# Fitting an antibody to an actinomycete N-acetyltransferase

How do you grip a surface that mixes charged lysines, greasy leucines and exposed loop backbone? Each calls for different chemistry, and a polar group that gives up its water generally needs a new partner. That is the problem this site on an Actinomycetes N-acetyltransferase poses for an antibody Fv. Every structure and binding outcome here is a computer prediction, not a measurement.

The target: MPTEIVDNSTESRFEILVDGRVAGFADYKLLPTKIVFTHTEVLREFEGQGLAGQLVKHALDASRDTGLKVSPLCPYVKRYIERHPDYQDLLSG

The starting antibody: VH: QVQLVQSGAEVKKPGASVKVSCKASGYTLTNAFIHWVRQAPGQGLEWMGRIFHSEGETKYAPRLQDRVTMTRDTSTSTVYMELSSLRSEDTAVYYCARILFRGGEAYWGQGTTVTVSS VL: DVVMTQSPLSLPVTLGQPASISCKSSQSLVDIFGDTELHWFQQRPGQSPRRLIYKVSDRDSGVPDRFSGSGSGTDFTLKISRVEAEDVGVYYCMQVLEFPFTFGQGTRLEIK

Co-folded model of the target and the binder:
């Protein structure tokens, strides 16, 4: 029942946990001025619960706090920003 | 009224160490990168390094990496910069800063004067 | 390390007249995403530095429109269209393309 989103810096990804188990993740790379999102995945047994959207929202909110620009190479993150204009100010050029 | 508030001025002898604190007031540093920049008297700015407050990951300027250590205390929204084996050329004002790479609010501490003299 | 070279180092200006500060980098500051990683800072006497311009030409909130930045690749310029008394201070360019981040030597702007 409890969901939690954590930054797993060792694996360079945000993870969404359901009952303490990794249910999905958003991979990133850090550059001096950017956070680059490369891949977003929700494990098959957790699909259909809106977890990817929660994960990406959290990751973008955390990215805003870092002061880094966001490069959304991941298609899911890119589409999320397109659908949520409040995050467009984070985009790198 | 977000501020980065630094510890007070220090006078040190050569060979000693100094540890300067930088505490957020009115703002939580959870996912912030905090940079340290110093300025010797009458001189320009020198980037020393930065720390990711949440995870403690650091990046140091190569010229200082053997002598500088940056740490943080997540419970108090505080970062620290420690410089060891002090020399007279380390006399400077030391600033902590939230430097951004896009638009948005940035904050600089008031500066901490460190004087190294015998 | 990327070397940043500013000119002039001292810039006396008459109130109301334009000022122009040059900054040159030892390598292109354009990253793989097409962003140019050059910022401009102002340090007024006795104060901490303050960013004026990020990404060559984007003015921070609260920065007067008399400040503008331009340039590309390795050559950059900060302009003040009409200098006011509050503009006295030292101006620094800073590259953030790669670690270690580096500043120019500074340009001291004074009213003559």
């Amino acid at each position: 029942m409890p969901t939690e989103i954590v930054d797993n810096s060792t694996e360079s990804r945000f993870e969404i946990l359901v009952d303490g188990r990794v249910a999905g993740f958003a991979d990133y790379k850090l550059l001096p001025t950017k956070i680059v999102f490369t891949h977003t995945e929700v494990l098959r047994e957790f699909e259909g619960q809106g977890l990817a959207g929660q994960l990406v929202k959290h990751a973008l909110d955390a990215s805003r706090d870092t002061g880094l620009k966001v490069s959304p190479l991941c298609p899911y993150v890119k589409r999320y920003i397109e659908r949520h204009p409040d995050y467009q100010d984070l985009l790198s050029g | 009224q977000v501020q980065l508030v630094q510890s007070g001025a220090e006078v040190k002898k050569p060979g000693a160490s100094v540890k300067v604190s930088c505490k957020a007031s009115g703002y939580t540093l959870t996912n912030a990168f905090i940079h340290w920049v110093r300025q010797a008297p009458g001189q320009g700015l020198e980037w020393m390094g930065r720390i990711f407050h949440s995870e403690g990951e650091t990046k140091y300027a190569p010229r200082l990496q053997d002598r500088v250590t940056m740490t943080r205390d997540t419970s108090t929204s505080t970062v620290y910069m420690e410089l060891s084996s002090l020399r007279s050329e380390d006399t400077a004002v030391y600033y902590c800063a939230r430097i951004l790479f896009r638009g948005g609010e940035a904050y600089w501490g008031q500066g901490t004067t460190v004087t190294v003299s015998s | 390390d990327v070397v940043m070279t500013q000119s002039p180092l001292s810039l006396p200006v008459t109130l109301g007249q334009p000022a122009s500060i040059s900054c040159k980098s030892s390598q292109s500051l354009v990253d793989i995403f097409g962003d140019t990683e050059l910022h401009w800072f102002q340090q007024r006497p006795g104060q901490s530095p303050r960013r004026l311009i990020y990404k060559v030409s984007d003015r921070d909130s609260g920065v007067p429109d008399r400040f503008s930045g331009s340039g590309s690749g390795t050559d950059f310029t900060l302009k003040i269209s009409r200098v006011e008394a509050e503009d006295v201070g030292v101006y620094y360019c800073m590259q953030v393309l790669e670690f270690p981040f580096t500043f120019g030597q500074g340009t001291r702007l004074e009213i003559k």

Antibody residues carry H: for the heavy chain or L: for the light chain, while target residues have no prefix. Numbering is sequential along each chain. Each variant is built on the best design so far, called the parent.

1. H:Phe33 rests against Thr66 and Leu68, while L:Glu37 hydrogen-bonds to Thr33 and forms salt bridges with Lys34 and Lys69. What would you expect from H:Phe33 to Ile plus L:Glu37 to Asp? Expect much weaker binding, probably. No reliable pose emerges. The shorter acid may not reach its partners, but this variant cannot separate the two changes.

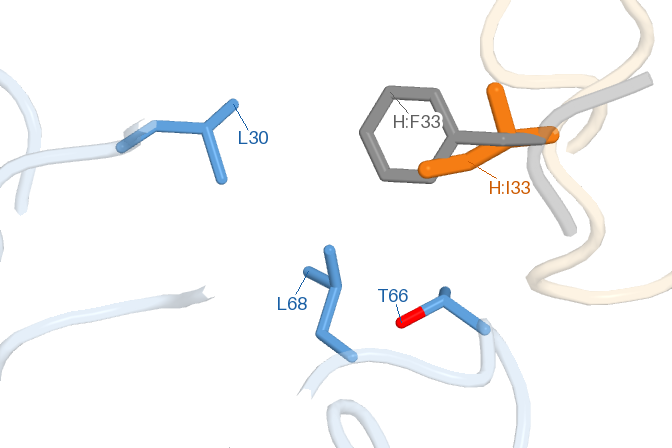
H:Phe33 to Ile near Leu30, Thr66 and Leu68, with the old side chain gray, the new one orange and the target's residues blue. Throughout, dashed lines are the polar contacts of just the one model drawn; a bond that most other predictions lack is treated as absent in the text.

2. H:Arg102, in CDR-H3, hydrogen-bonds to the backbone of Arg64 and Leu68 and touches Lys69 and Leu90. Does H:Arg102 to Phe make a weaker or stronger partner? Stronger, by prediction, and it becomes the parent. The ring lies against Arg64, Gly67, Leu68, Lys69 and Leu90, where broader packing may make up for the lost hydrogen bonds.

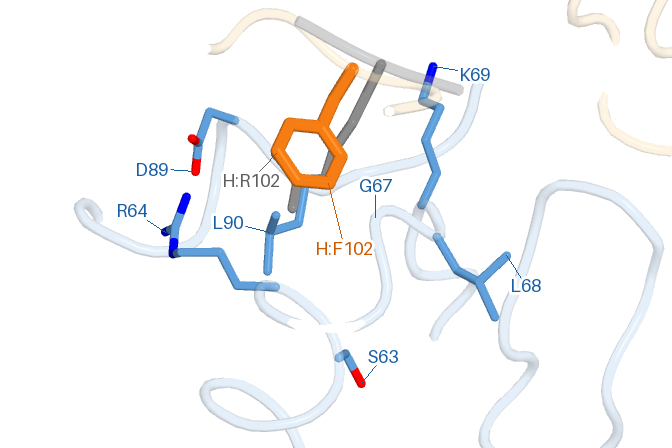
H:Arg102 to Phe among Arg64, Lys69 and Leu90.

3. Would replacing that newly packed ring, H:Phe102 to Asp, raise or lower predicted binding? Lower it sharply, most likely. The complex cannot be modelled with confidence. A short acid plausibly sits badly beside a leucine and backbone carbonyls.

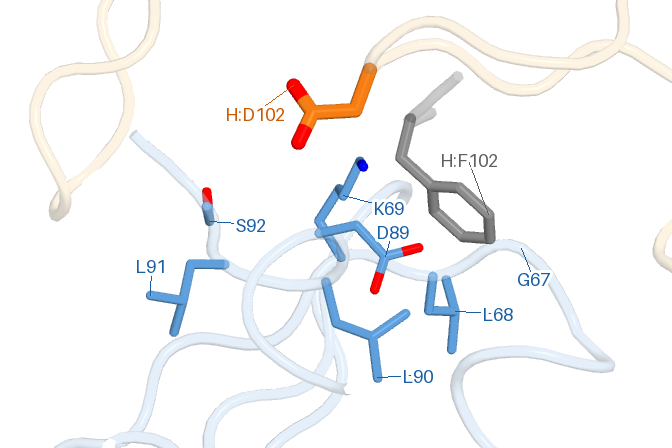
H:Phe102 to Asp near Lys69, Asp89 and Leu90.

4. H:Glu55 hydrogen-bonds to Ser9 and lies near Asp7, another acid. What happens if H:Glu55 to His accompanies H:Phe33 to Ile, over Thr66 and Leu68? Expect stronger binding, and both changes carry forward. H:Ile33 keeps the ring's partners, H:His55 touches Ser9, and H:Phe52 gains Leu30. Relief of charge repulsion may help, though neither change is tested alone. In hindsight, suspicion for variant 1 leans toward L:Glu37 to Asp.

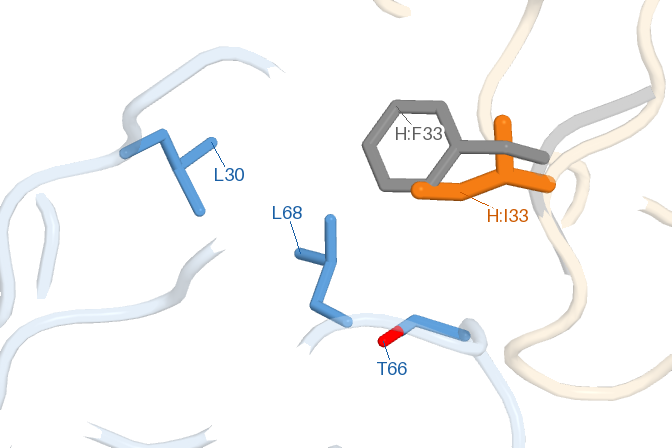
H:Phe33 to Ile beside Leu30, Thr66 and Leu68.

5. H:Ile33 now covers Thr66 and Leu68. Is the H:Ile33 to Asn variant a weaker or stronger partner? Weaker, the model suggests. Asparagine keeps Thr66 but loses Leu68, probably because a polar amide is a poor match for leucine.

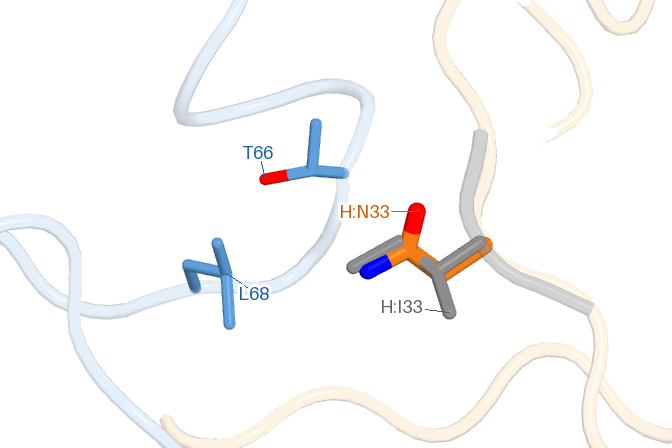
H:Ile33 to Asn beside Thr66 and Leu68.

6. H:Phe102 still lies between Arg64, the Gly67 loop and Leu90. Would going back, H:Phe102 to Arg, raise or lower binding? Neither; predicted binding stays about level, and the parent stands. Arginine touches Arg64 and Leu90 and regains its bond to the Arg64 backbone. The ring's earlier advantage may depend on the surrounding sequence.

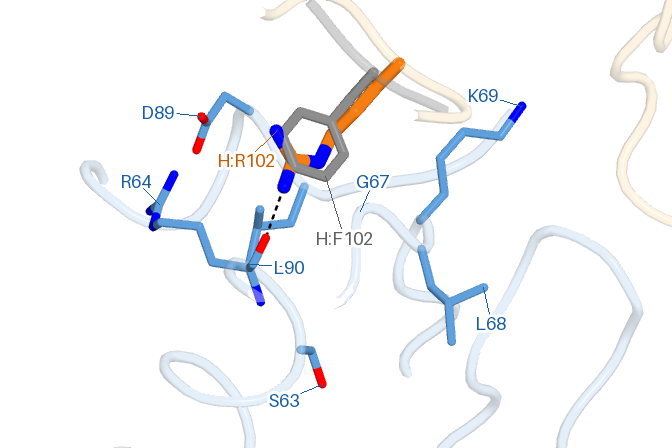
H:Phe102 to Arg among Arg64, Gly67 and Leu90.

7. H:Phe101 contacts Thr33, Leu68 and Lys69, and its backbone hydrogen-bonds to that of Gly67. What would you expect from H:Phe101 to Leu? Expect roughly unchanged binding. Leucine only grazes Arg64, Asp65 and Gly67, and L:Asp35 loses its salt bridge to Lys69. New contacts, including H:Phe52 with Leu68 and H:Leu100 with Thr33, may compensate.

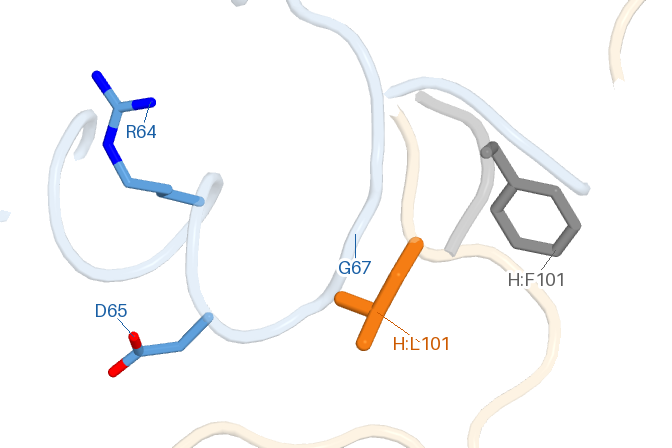
H:Phe101 to Leu near Arg64, Asp65 and Gly67, with the parent overlaid on the new pose.

8. Against the same Thr33, Leu68 and Lys69, does H:Phe101 to Met make a weaker or stronger partner? Apparently neither, as modelled. Methionine keeps those contacts and the backbone bond while also touching Gly67, so a ring seems optional here.

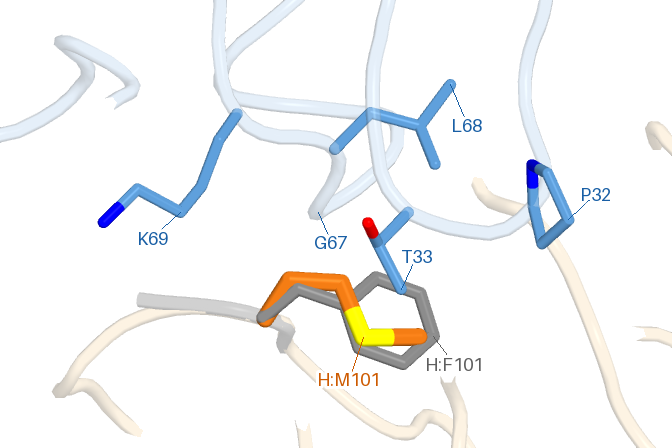
H:Phe101 to Met among Thr33, Gly67, Leu68 and Lys69.

9. Next door, H:Leu100 only brushes Gly67. Would H:Leu100 to Ser plus H:Phe101 to Tyr raise or lower predicted binding? Neither, most likely. Serine is just as peripheral, and tyrosine reproduces the old ring's contacts, which probably explains the tie.

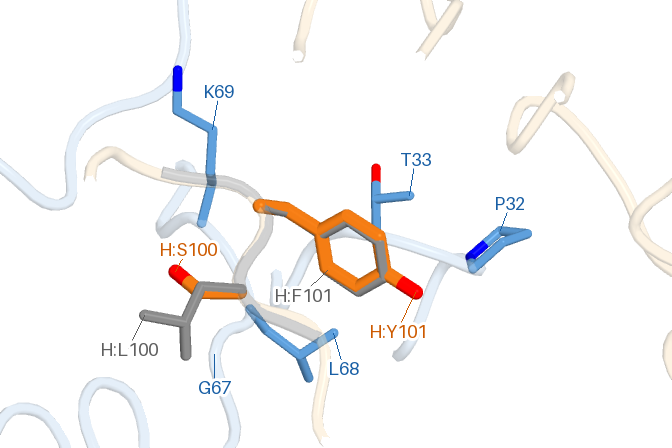
H:Leu100 to Ser and H:Phe101 to Tyr near Thr33, Gly67 and Lys69.

10. L:Phe99 leans on Pro32. What if L:Phe99 to Tyr is paired with H:Leu100 to Ser, at the fringe by Gly67? Expect about the same binding, so neither change is kept. Both positions retain their contacts, and proline presumably accepts either aromatic face.

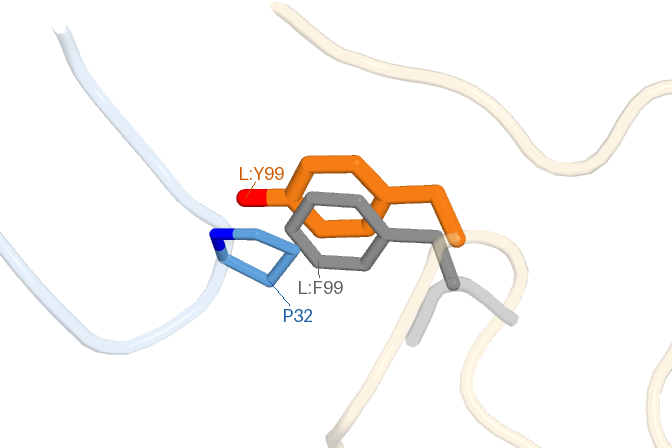
L:Phe99 to Tyr beside Pro32.

11. L:Asp35 pairs with Lys34 and Lys69, while L:Phe101 also meets Pro32. Does L:Asp35 to Tyr with L:Phe101 to Tyr make a weaker or stronger partner? Far weaker, the prediction says, with no trustworthy pose to inspect. Trading a salt-bridging acid for a bulky ring is the likelier cause, but the other change could contribute.

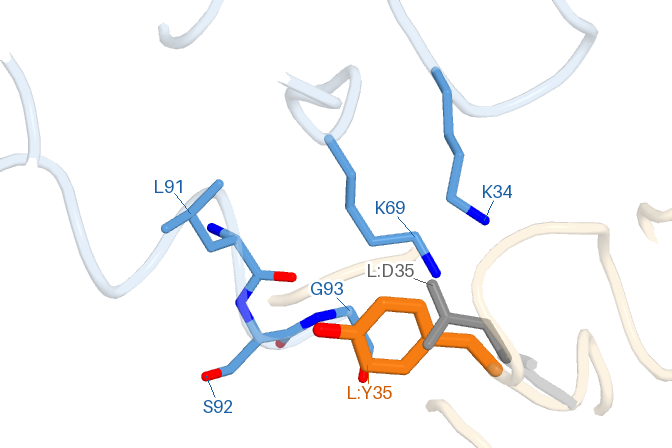
L:Asp35 to Tyr near Lys34, Lys69 and Gly93, with the variant overlaid on the parent's pose.

12. H:Thr28 makes no lasting target contact, whereas H:Phe102 covers the patch around Arg64 and Leu90. Would H:Thr28 to Met plus H:Phe102 to Arg raise or lower binding? Neither; computed binding hardly moves. Methionine finds no steady partner either, and arginine repeats its contacts from variant 6.

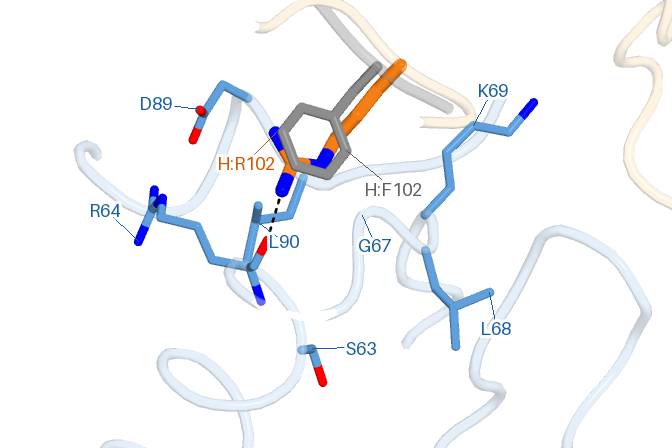
H:Phe102 to Arg near Arg64, Lys69 and Leu90.

13. In this parent, L:Glu37 hydrogen-bonds to Thr33 and pairs with Lys34. What would you expect from L:Glu37 to Tyr? Expect much weaker binding. Tyrosine hydrogen-bonds to both residues, but the salt bridge is gone. Together with variant 1, this suggests that both charge and reach matter.

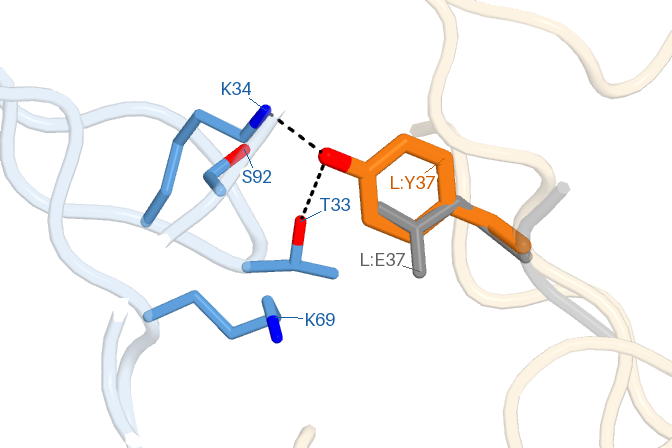
L:Glu37 to Tyr beside Thr33, Lys34 and Lys69.

14. L:Phe33 sits on Leu31, Lys34, Val36 and Ser71, and H:Phe102 on the Leu90 patch. Does L:Phe33 to Tyr with H:Phe102 to Glu make a weaker or stronger partner? Weaker, it appears from the model. Tyrosine keeps the ring's contacts. Glutamate pairs with Lys69, but L:Asp35 loses that lysine and H:Phe101 loses its backbone bond. The new acid may be competing for a partner already taken, although its effect is not isolated.

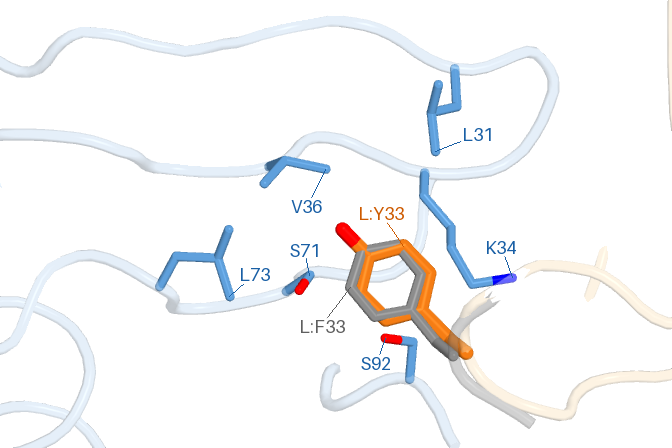
L:Phe33 to Tyr among Leu31, Lys34, Val36 and Ser71.

15. H:Glu57 skims Leu30, and H:Phe102 meets its patch through packing alone. Would H:Glu57 to Asn plus H:Phe102 to Tyr raise or lower predicted binding? Raise it, most likely, making this the new parent. Tyrosine lies against Arg64, Gly67 and Leu90 and hydrogen-bonds to the Arg64 backbone, while H:Asn57 just grazes Ser9. Tyrosine may unite phenylalanine's packing with arginine's bonding, though removing the acid could also help.

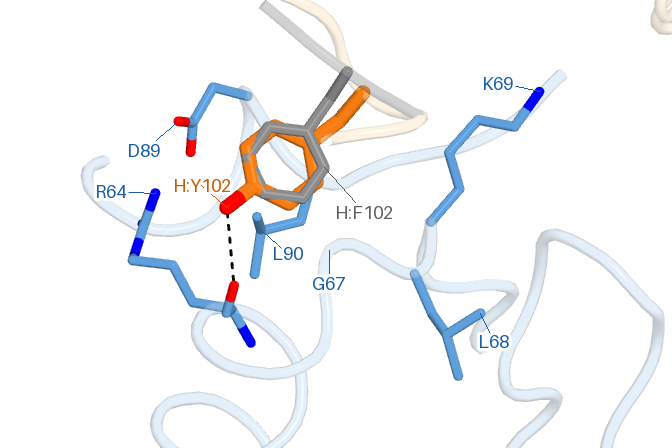
H:Phe102 to Tyr among Arg64, Gly67 and Leu90.

16. H:Phe101 now touches Thr33, Gly67 and Lys69. What should follow from H:Phe101 to Glu? Expect weaker binding, probably. The backbone bond survives, but packing shrinks to Thr33. Since leucine and methionine are tolerated, the charge is a likelier problem than the missing ring.

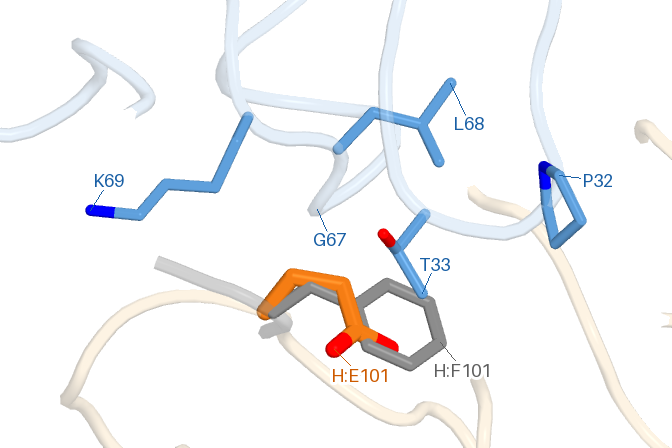
H:Phe101 to Glu near Thr33, Gly67 and Lys69.

The best design is variant 15, which has a confidently modelled interface and is predicted to bind far better than the start. It carries H:Phe33 to Ile, H:Glu55 to His, H:Glu57 to Asn and H:Arg102 to Tyr.

Its sequence: VH: QVQLVQSGAEVKKPGASVKVSCKASGYTLTNAIIHWVRQAPGQGLEWMGRIFHSHGNTKYAPRLQDRVTMTRDTSTSTVYMELSSLRSEDTAVYYCARILFYGGEAYWGQGTTVTVSS VL: DVVMTQSPLSLPVTLGQPASISCKSSQSLVDIFGDTELHWFQQRPGQSPRRLIYKVSDRDSGVPDRFSGSGSGTDFTLKISRVEAEDVGVYYCMQVLEFPFTFGQGTRLEIK

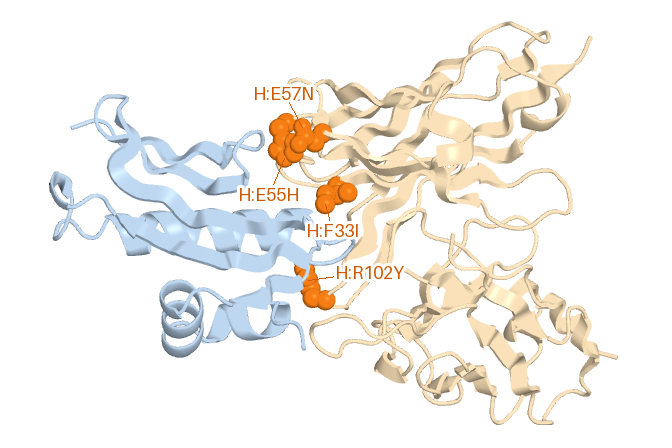
The final complex, with the target pale blue, the antibody pale orange and side chains that differ from the start as orange spheres.

So what does this target want? The predictions favor light-chain acids facing Lys34 and Lys69: L:Glu37 most clearly, probably L:Asp35, and, judging by contacts alone, L:Asp31. Nearby, the ring of L:Phe33 covers Leu31 and Val36, while L:Phe99 and L:Phe101 meet Pro32.

On the heavy chain, they favor a hydrophobic residue such as H:Ile33 against Leu68, and a large side chain such as H:Tyr102 that can touch Leu90 and bond to the Arg64 backbone. H:Phe101 can give way to other sizeable, uncharged residues. H:His55 and H:Asn57 replace acids in the best design, though each arrives with a second change.

The things to avoid are a polar amide in place of H:Ile33, disturbing the acids that hold the lysines, and adding acids at heavy-chain positions 101 and 102. In these models, a nearby lysine is not enough to make a negative charge welcome.